# A nanobody against a DUF503 domain-containing protein

The target, a DUF503 domain-containing protein: MKGLALEVELIIQESFSLKDKRRVLKSILDKSRAKYNVAAAEVSEQEILNRAVLAFSSVSNQYGQCERVLRSVIHLIDDQYQVEIVRIVWTEF

The starting nanobody (VHH), 115 residues long: QLQLVESGGGLVQAGGSMRLSCAASRNIIPYRMGWHRQAPGKQRELVAKIRETSTIQADSVKGRFTISRDNTKNTVYLQMNSLKVEDTAVYYCAALGLDNFERYWGQGTQVTVSS

Folding the sequences together gives this model.
Amino acid sequence: MKGLALEVELIIQESFSLKDKRRVLKSILDKSRAKYNVAAAEVSEQEILNRAVLAFSSVSNQYGQCERVLRSVIHLIDDQYQVEIVRIVWTEF
Amino acid sequence: QLQLVESGGGLVQAGGSMRLSCAASRNIIPYRMGWHRQAPGKQRELVAKIRETSTIQADSVKGRFTISRDNTKNTVYLQMNSLKVEDTAVYYCAALGLDNFERYWGQGTQVTVSS
């Protein structure tokens, strides 16, 4: 078994309330899970209005497959949301 | 190094239109391209971004601004319609390499919308 985790730090544009922020993050997390079958959660900066850290993980028999899946999540986030990716951290497990 | 040069800014009356251009010194296909703006006393904010055919606009400009790209000219455009005084800002072209997260900025072009 090969596992790969991804942490993505985001700045959320035009977030005027924690409700607005959580709606955007819920959409990212739900769509990522549905489309790519990843585990996903918000893991830091819950109290900061315009920032978030999301975590995602994938398991497979090859790290290359895990990486392809998680890079697709990165592209989904950047392509479909008014957010800016400011930091990415990869962890093997 | 990728170099980005903005042009097309200037003075325009509210309700008017303007098109910004961003010329890149090399092939833009591997980059997510975008426009940001910074109004006096405010933080720089995303206006629009494009990767391949996928586009996103900020809510404040949705329906009024359109980002597009011409890969044969290595140029990105921002078409701005129905301009408002609050659109007054310095507009910056930006590029992001999504594999390496290197970010590049142009020098900026001033857009001033008068009432």
């Amino acid at each position: 078994m090969k596992g790969l985790a991804l942490e993505v730090e985001l700045i959320i544009q035009e977030s005027f309330s924690l409700k607005d922020k959580r709606r955007v993050l819920k959409s990212i997390l739900d769509k990522s899970r549905a489309k790519y079958n990843v585990a996903a959660a918000e893991v830091s900066e819950q109290e900061i209005l315009n920032r978030a850290v999301l975590a995602f993980s994938s398991v497979s028999n090859q790290y290359g497959q895990c990486e392809r899946v998680l890079r697709s999540v990165i592209h989904l986030i950047d392509d479909q949301y008014q957010v800016e990716i400011v930091r990415i951290v990869w962890t093997e497990f | 190094q990728l170099q980005l040069v903005e042009s097309g800014g200037g003075l325009v009356q509210a309700g008017g239109s303007m098109r910004l251009s961003c010329a890149a010194s090399r092939n833009i296909i591997p980059y997510r391209m975008g426009w940001h703006r910074q109004a006096p006393g405010k933080q720089r904010e995303l206006v629009a971004k494009i990767r391949e055919t996928s586009t996103i606009q900020a809510d404040s400009v949705k329906g009024r601004f359109t980002i597009s790209r011409d890969n044969t000219k290595n140029t990105v455009y921002l078409q701005m319609n129905s301009l408002k005084v609050e659109d007054t800002a310095v507009y910056y072209c930006a590029a992001l390499g999504l594999d390496n997260f290197e970010r590049y900025w142009g020098q900026g072009t001033q857009v001033t919308v008068s009432s």

The site spans a target helix bearing R71, I74, H75, D78, D79 and Q80, a loop at Y81 and Q82, and strand residues from V83 to W90. Target Q13 and E14 adjoin it on another loop. Numbering is sequential along each chain and follows no antibody scheme.

In the starting design, binder R32 in CDR1 and K49 and R51 in CDR2 meet the acidic residues of the helix. CDR2 also covers the loop that follows, CDR3 reaches both helix and strand, and the framework touches target Q13, E14, Q82 and E84.

All structures and binding effects here are computed rather than measured. Each variant is made from, and compared with, the best design so far, called the baseline.

## The Y81 loop and the adjoining strand

The I56L replacement in CDR2 is predicted to enhance affinity for the target. Isoleucine lies against target D79, Q80, Y81 and Q82, and leucine keeps the stretch from Q80 to Q82 while leaving D79. It gains no new partner, so the benefit may come from shape, with the branch point farther from the backbone suiting this loop better. L56 joins the baseline.

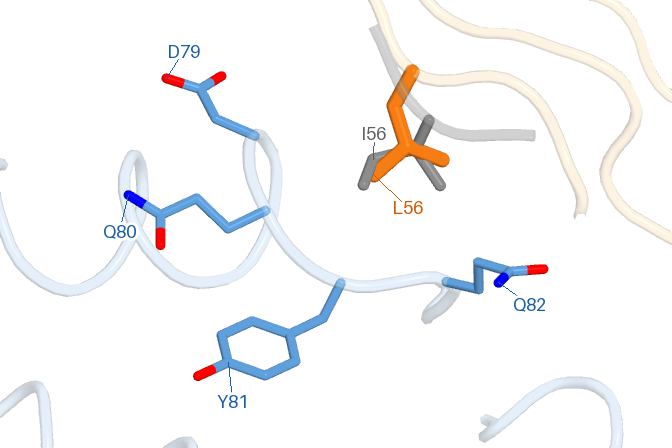
I56L beside target D79, Q80, Y81 and Q82, with the old side chain in gray, the new one in orange and target residues in blue. The close-ups each come from a single predicted structure, whose polar contacts are dashed; the discussion ignores those that don't recur across predictions.

For R103T in CDR3, the computed consequence is a gain in complex formation. Arginine rests on target E84 and forms a salt bridge with it, whereas threonine makes no lasting contact with the target. The contacts do not explain the gain, though they suggest that this salt bridge is dispensable. T103 is carried forward.

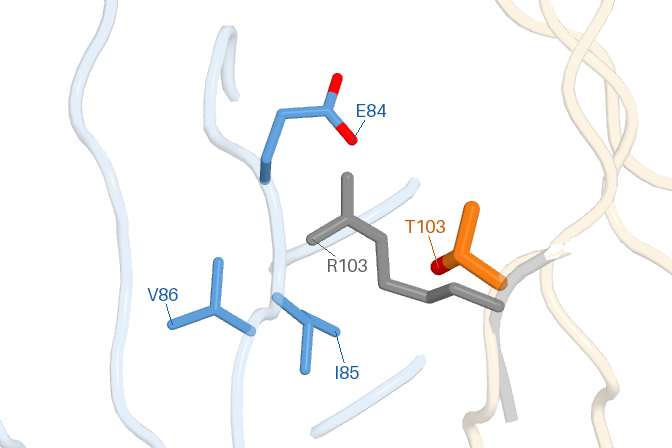
R103T near target E84, I85 and V86.

## CDR2 at target D79 and Q82

The predicted effect of R51H with Q57Y, judged against the baseline, is a large reduction in binding. Binder R51 lies along target H75 and pairs with the charge of D79, while histidine offers only a hydrogen bond to D79. Position 57 grazes target Q82 with either side chain. Packing is also lost between binder L46 and target Q82, and between binder K49 and target D78. This variant alone cannot divide the cost between the replacements.

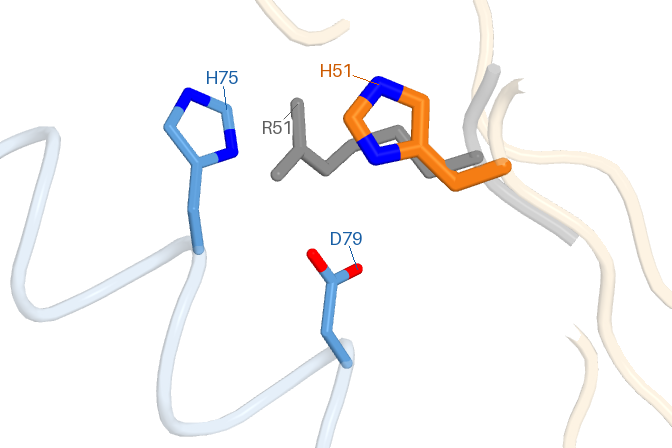
R51H with target H75 and D79.

The A58N replacement sharply reduces modelled affinity. Alanine sits just within reach of target Q13 and Q82, and with asparagine the complex has no reliable predicted arrangement. There are no new contacts to interpret, but a larger, polar side chain may be hard to accommodate here.

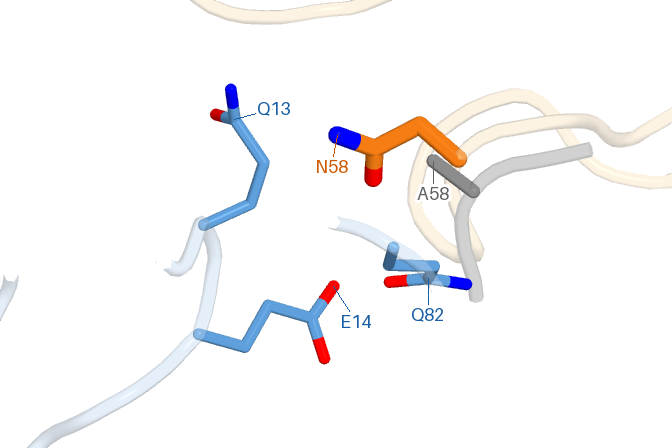
A58N near target Q13, E14 and Q82.

Q57Y on its own brings a large predicted loss in complex formation. Glutamine only brushes target Q82, yet the tyrosine variant cannot be placed on the target with confidence. So light a contact does not account for the result. Q57Y could by itself explain the loss seen when it accompanies R51H.

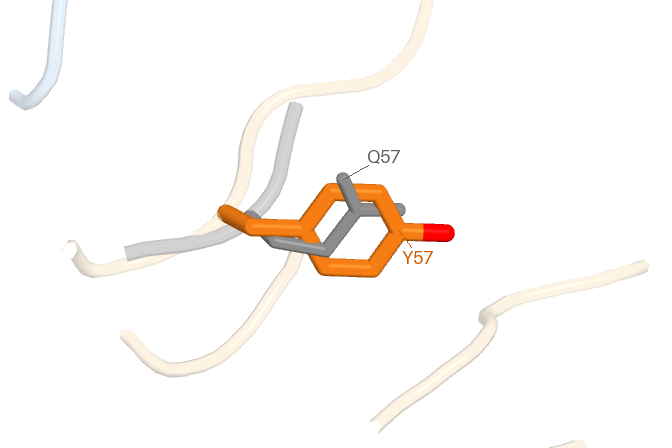
Q57Y, with the variant laid onto the earlier design's pose.

Against the baseline, the computed effect of R51Q is much weaker binding. Glutamine loses the salt bridge to target D79 and scarcely reaches H75. Binder F101 picks up contact with that histidine, while binder K49 stops packing against target D78. Glutamine is polar but shorter and uncharged, which suggests that this acidic part of the helix calls for arginine's reach and charge.

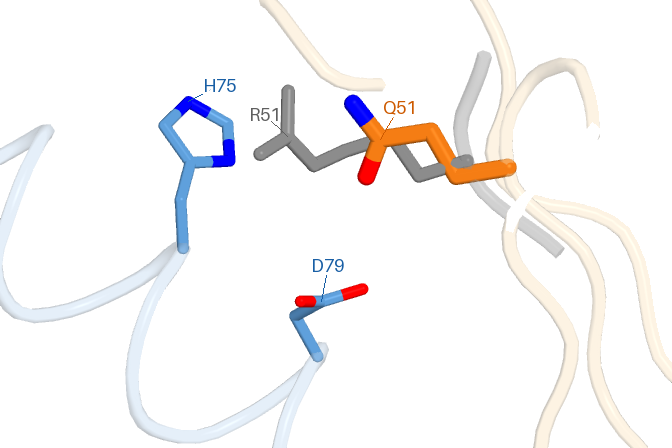
R51Q with target H75 and D79.

## CDR3 and CDR1 around target D78

The L96R replacement in CDR3 is predicted to reduce affinity greatly. Leucine makes only glancing contact with target D78, whereas arginine forms a salt bridge with target E84 and a hydrogen bond to the backbone of I85. Meanwhile binder L46 and K49 lose their packing against target Q82 and D78, respectively. Fitting a long, charged side chain here may cost more than its new bonds return.

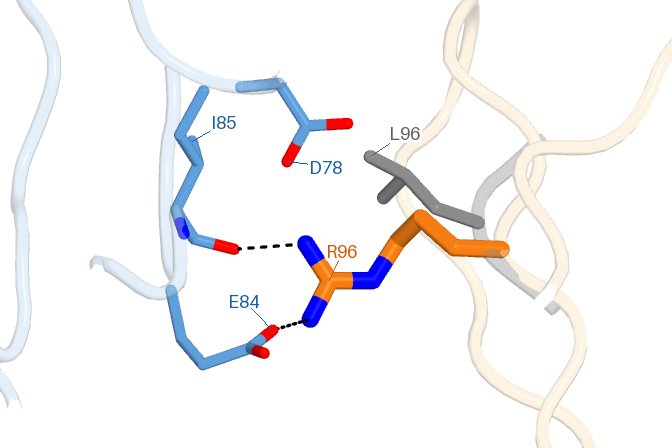
L96R among target D78, E84 and I85.

Combining R51Q with F101Y gives a large computed loss in complex formation. In the baseline, binder R51 engages target H75 and D79, and binder F101 rests on the hydrophobic target residues I74 and I88. The variant yields no dependable structure of the complex. A hydroxyl might be unwelcome among those isoleucines, but R51Q is already very costly alone, so the effect of F101Y remains unknown.

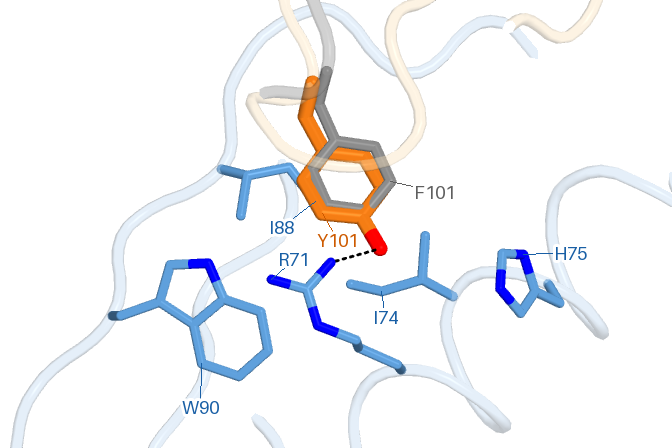
F101Y with target R71, I74, H75, I88 and W90.

The predicted effect of L96F on binding is about neutral. Phenylalanine packs against target D78 and I85, where leucine hardly meets D78. Elsewhere, binder R44 gains a salt bridge to target E84, binder L46 packs against target Q13, and binder L98 gains a backbone hydrogen bond with target H75. Binder K49 again loses its packing against target D78, so that change need not signal a poorer design. The position appears to have room for a hydrophobic ring, but the baseline keeps L96.

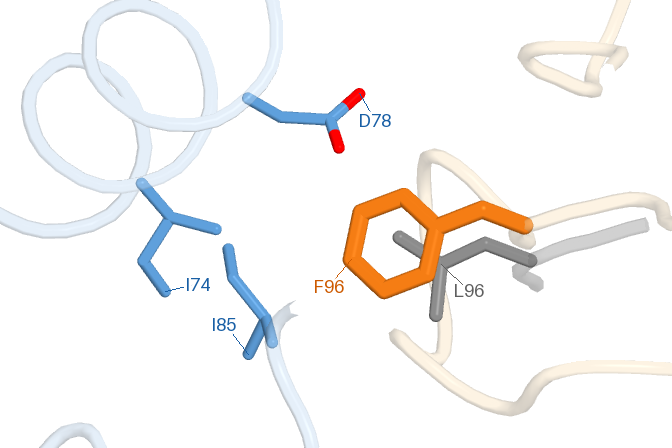
L96F among target I74, D78 and I85.

The R32Y replacement in CDR1 greatly lowers predicted affinity. Arginine both lies against target D78 and forms a salt bridge with it, and with tyrosine no binding mode is predicted with confidence. An aromatic ring can supply packing surface but no positive charge, so the missing ion pair is a likely cause.

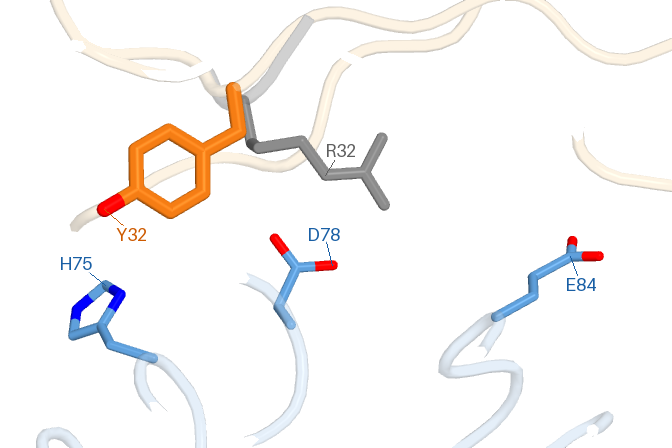
R32Y near target H75, D78 and E84.

## Between target Q13 and Q82

For A58Y, the modelled consequence is a large loss in complex formation. Tyrosine presses against target Q13 and Q82, which alanine only skims, and hydrogen bonds to the backbone of target V83. Binder D59 gains a backbone hydrogen bond with target E14, but binder L46 comes away from target Q82. Together with A58N, this suggests that position 58 needs to stay small for its neighbours to seat well, whatever contacts a bigger residue adds.

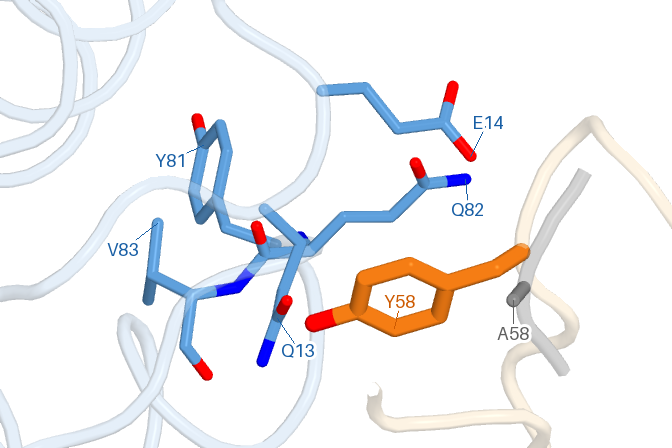
A58Y among target Q13, E14, Y81, Q82 and V83.

## Along the target helix and strand

Judged against the baseline, D99Y in CDR3 reduces predicted binding. Both residues make a backbone hydrogen bond with target R71, and tyrosine also lays its ring against that arginine. The replacement removes a negative charge next to a positive one, and the added packing may not repay the lost attraction.

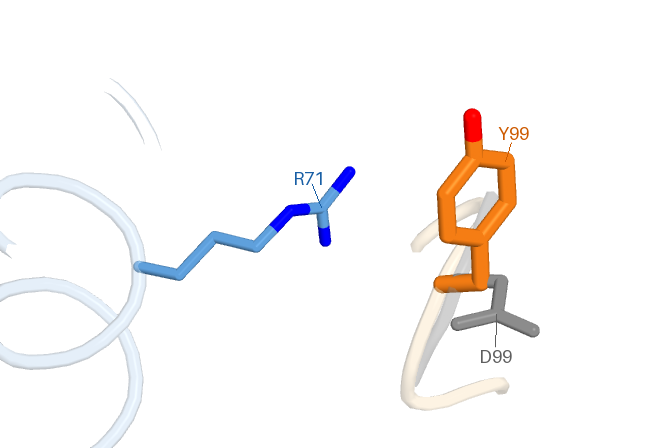
D99Y beside target R71.

The S54N and N100D replacements together enhance computed affinity. In CDR2, asparagine packs against target D79, which the shorter serine only just reaches. In CDR3, position 100 has no persistent target contact before or after. The closer fit at D79 is the visible change, but the added charge could act indirectly, and neither replacement is tested alone. Both join L56 and T103 in the baseline.

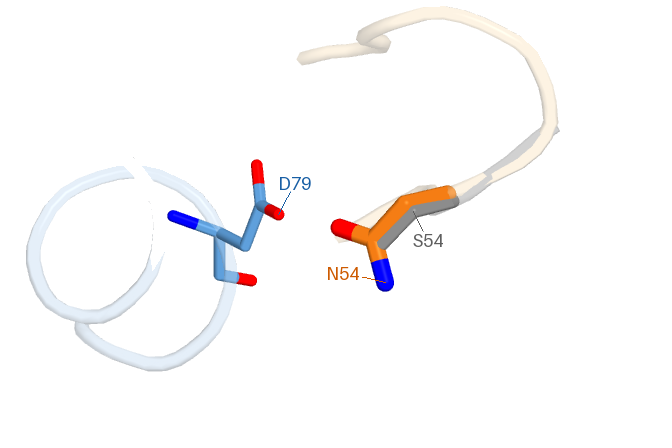
S54N beside target D79.

G97N with T103W, both in CDR3, brings a predicted loss in complex formation. Position 97 holds no steady contact in either form. Tryptophan lies on target E84, where threonine lightly touches I85, and binder L98 and F101 gain packing against target D78 and I85, respectively. However, binder L46 loses its hold on target Q13 and Q82, and binder K49 its packing against target D78. The pair may favor CDR3 contacts at the expense of the rest of the interface.

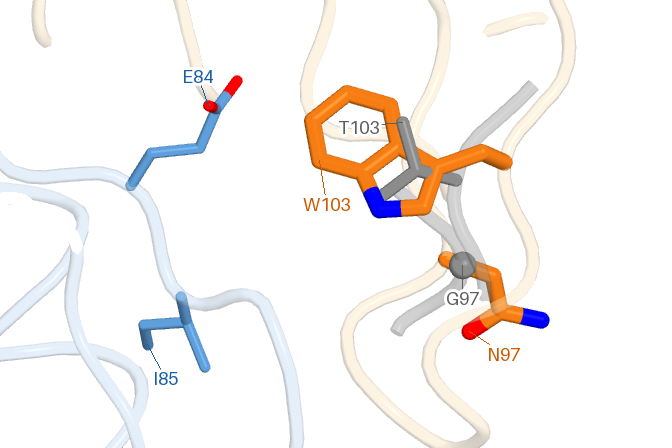
T103W and G97N with target E84 and I85.

The modelled effect of L98E with D99E is roughly neutral for binding. Both positions keep their backbone hydrogen bonds with target R71, as is plausible for bonds made through the main chain. Binder E98 adds packing and a hydrogen bond to target H75, and binder R51 gains a salt bridge to target D78. The cost of drawing a carboxylate out of water may offset these additions. Position 99 stays acidic in this variant, and neither replacement is carried forward.

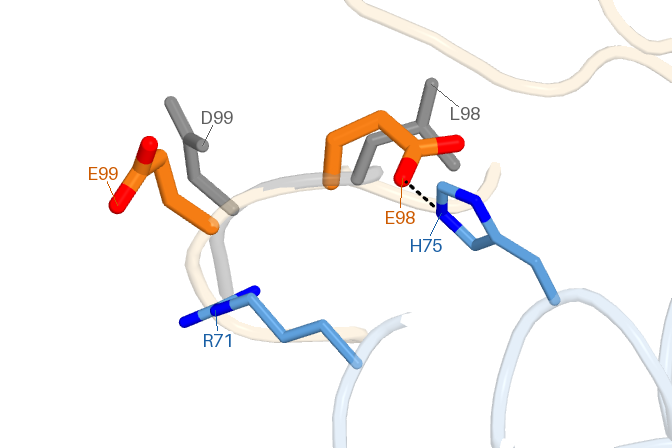
L98E and D99E with target R71 and H75.

The R32Q replacement is expected to reduce affinity severely. It removes the arginine that packs and pairs with target D78, and the resulting complex is too uncertain to interpret. A flexible polar residue thus fares as poorly as an aromatic one, supporting the inference that position 32 needs its positive charge.

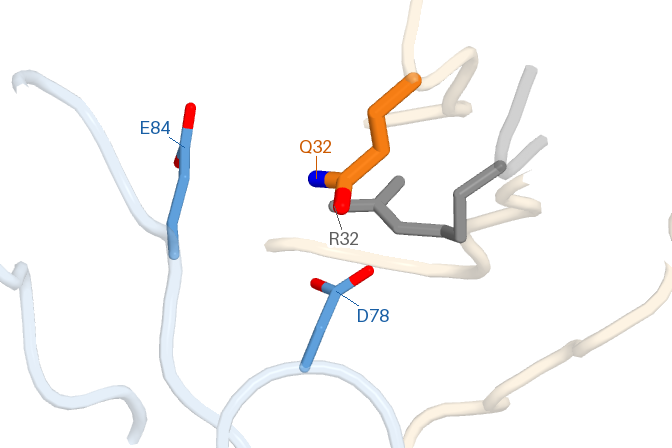
R32Q near target D78 and E84.

For L96I with D99N, the computed consequence is a loss in complex formation. Isoleucine trades a faint contact with target D78 for an equally faint one with E84. Asparagine hydrogen bonds to target R71 in place of the earlier backbone bond. Binder F101 gains packing against target I85, while binder L46 loses it against target Q82. Removing the charge at position 99 would fit the D99Y result, but isoleucine's different branching may also contribute.

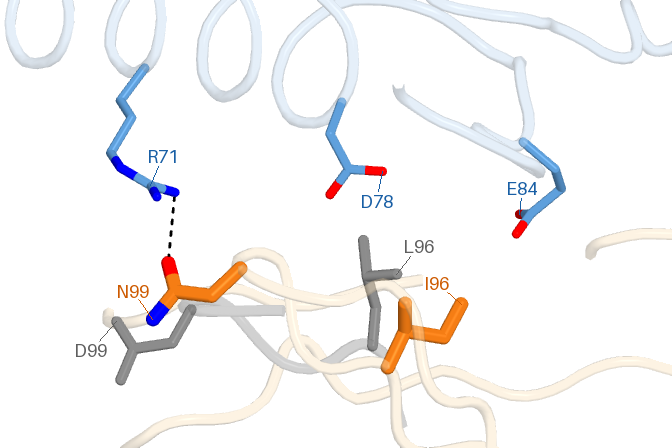
D99N and L96I with target R71, D78 and E84.

The predicted effect of R51N with L96R, relative to the baseline, is a large reduction in binding. Asparagine keeps only a hydrogen bond to target D79, giving up the salt bridge and the contact with H75. Binder R96 forms a salt bridge with target D78, lies against target I85 and bonds to its backbone. Binder K49 and N54 lose their packing on the helix, and binder L98 its backbone bond with target R71. Both L96R and the removal of R51 are costly in other variants, and an arginine at 96 does not appear to stand in for one at 51.

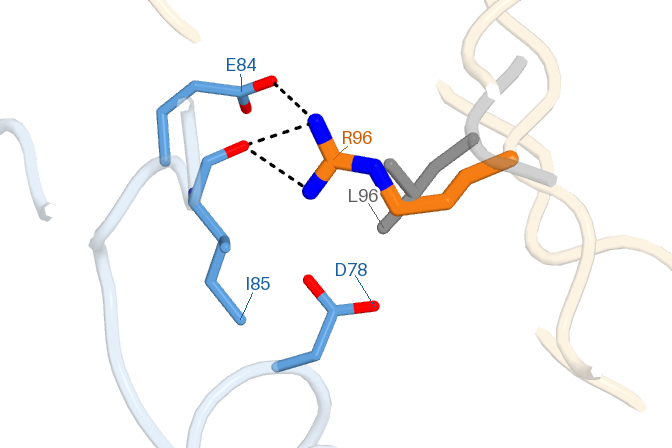
L96R with target D78, E84 and I85.

## The whole interface

The best design carries I56L, R103T, S54N and N100D. It ranks far above the start in predicted binding, and its interface is modelled with confidence.

Its sequence: QLQLVESGGGLVQAGGSMRLSCAASRNIIPYRMGWHRQAPGKQRELVAKIRETNTLQADSVKGRFTISRDNTKNTVYLQMNSLKVEDTAVYYCAALGLDDFETYWGQGTQVTVSS

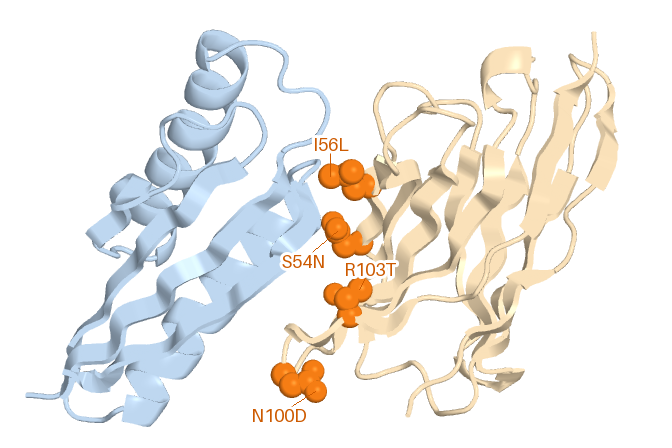
The final complex, with the target in pale blue, the binder in pale orange and side chains that differ from the start as orange spheres.

The predictions favor a binder that meets the acidic helix with well-placed positive charge. Binder R32 pairs with target D78, and binder R51 with target D79 while covering H75. Every variant lacking either arginine ranks far lower. Binder K49 pairs with target D78 and bonds to the backbone of D78, Y81 and V83, although no replacement tests its importance.

Around these charges, the favored design sets binder L56 on target Q80 through Q82 and binder F101 on target I74 and I88. Binder N54 lies against target D79, with support only in combination with D100. An acidic residue appears preferable at binder position 99, near target R71. The untested framework residues H36, L46 and D59 supply hydrogen bonds to target E84, Q13 and Q82, respectively.

Elsewhere on the binder, the predictions favor a small alanine at 58, leucine or phenylalanine at 96, and threonine over arginine at 103. They argue against tyrosine at 57, larger residues at 58, arginine at 96 and the pairing of N97 with W103. Extra contacts are a poor guide on this target, since several variants add salt bridges, hydrogen bonds or packing and are still predicted to bind less well.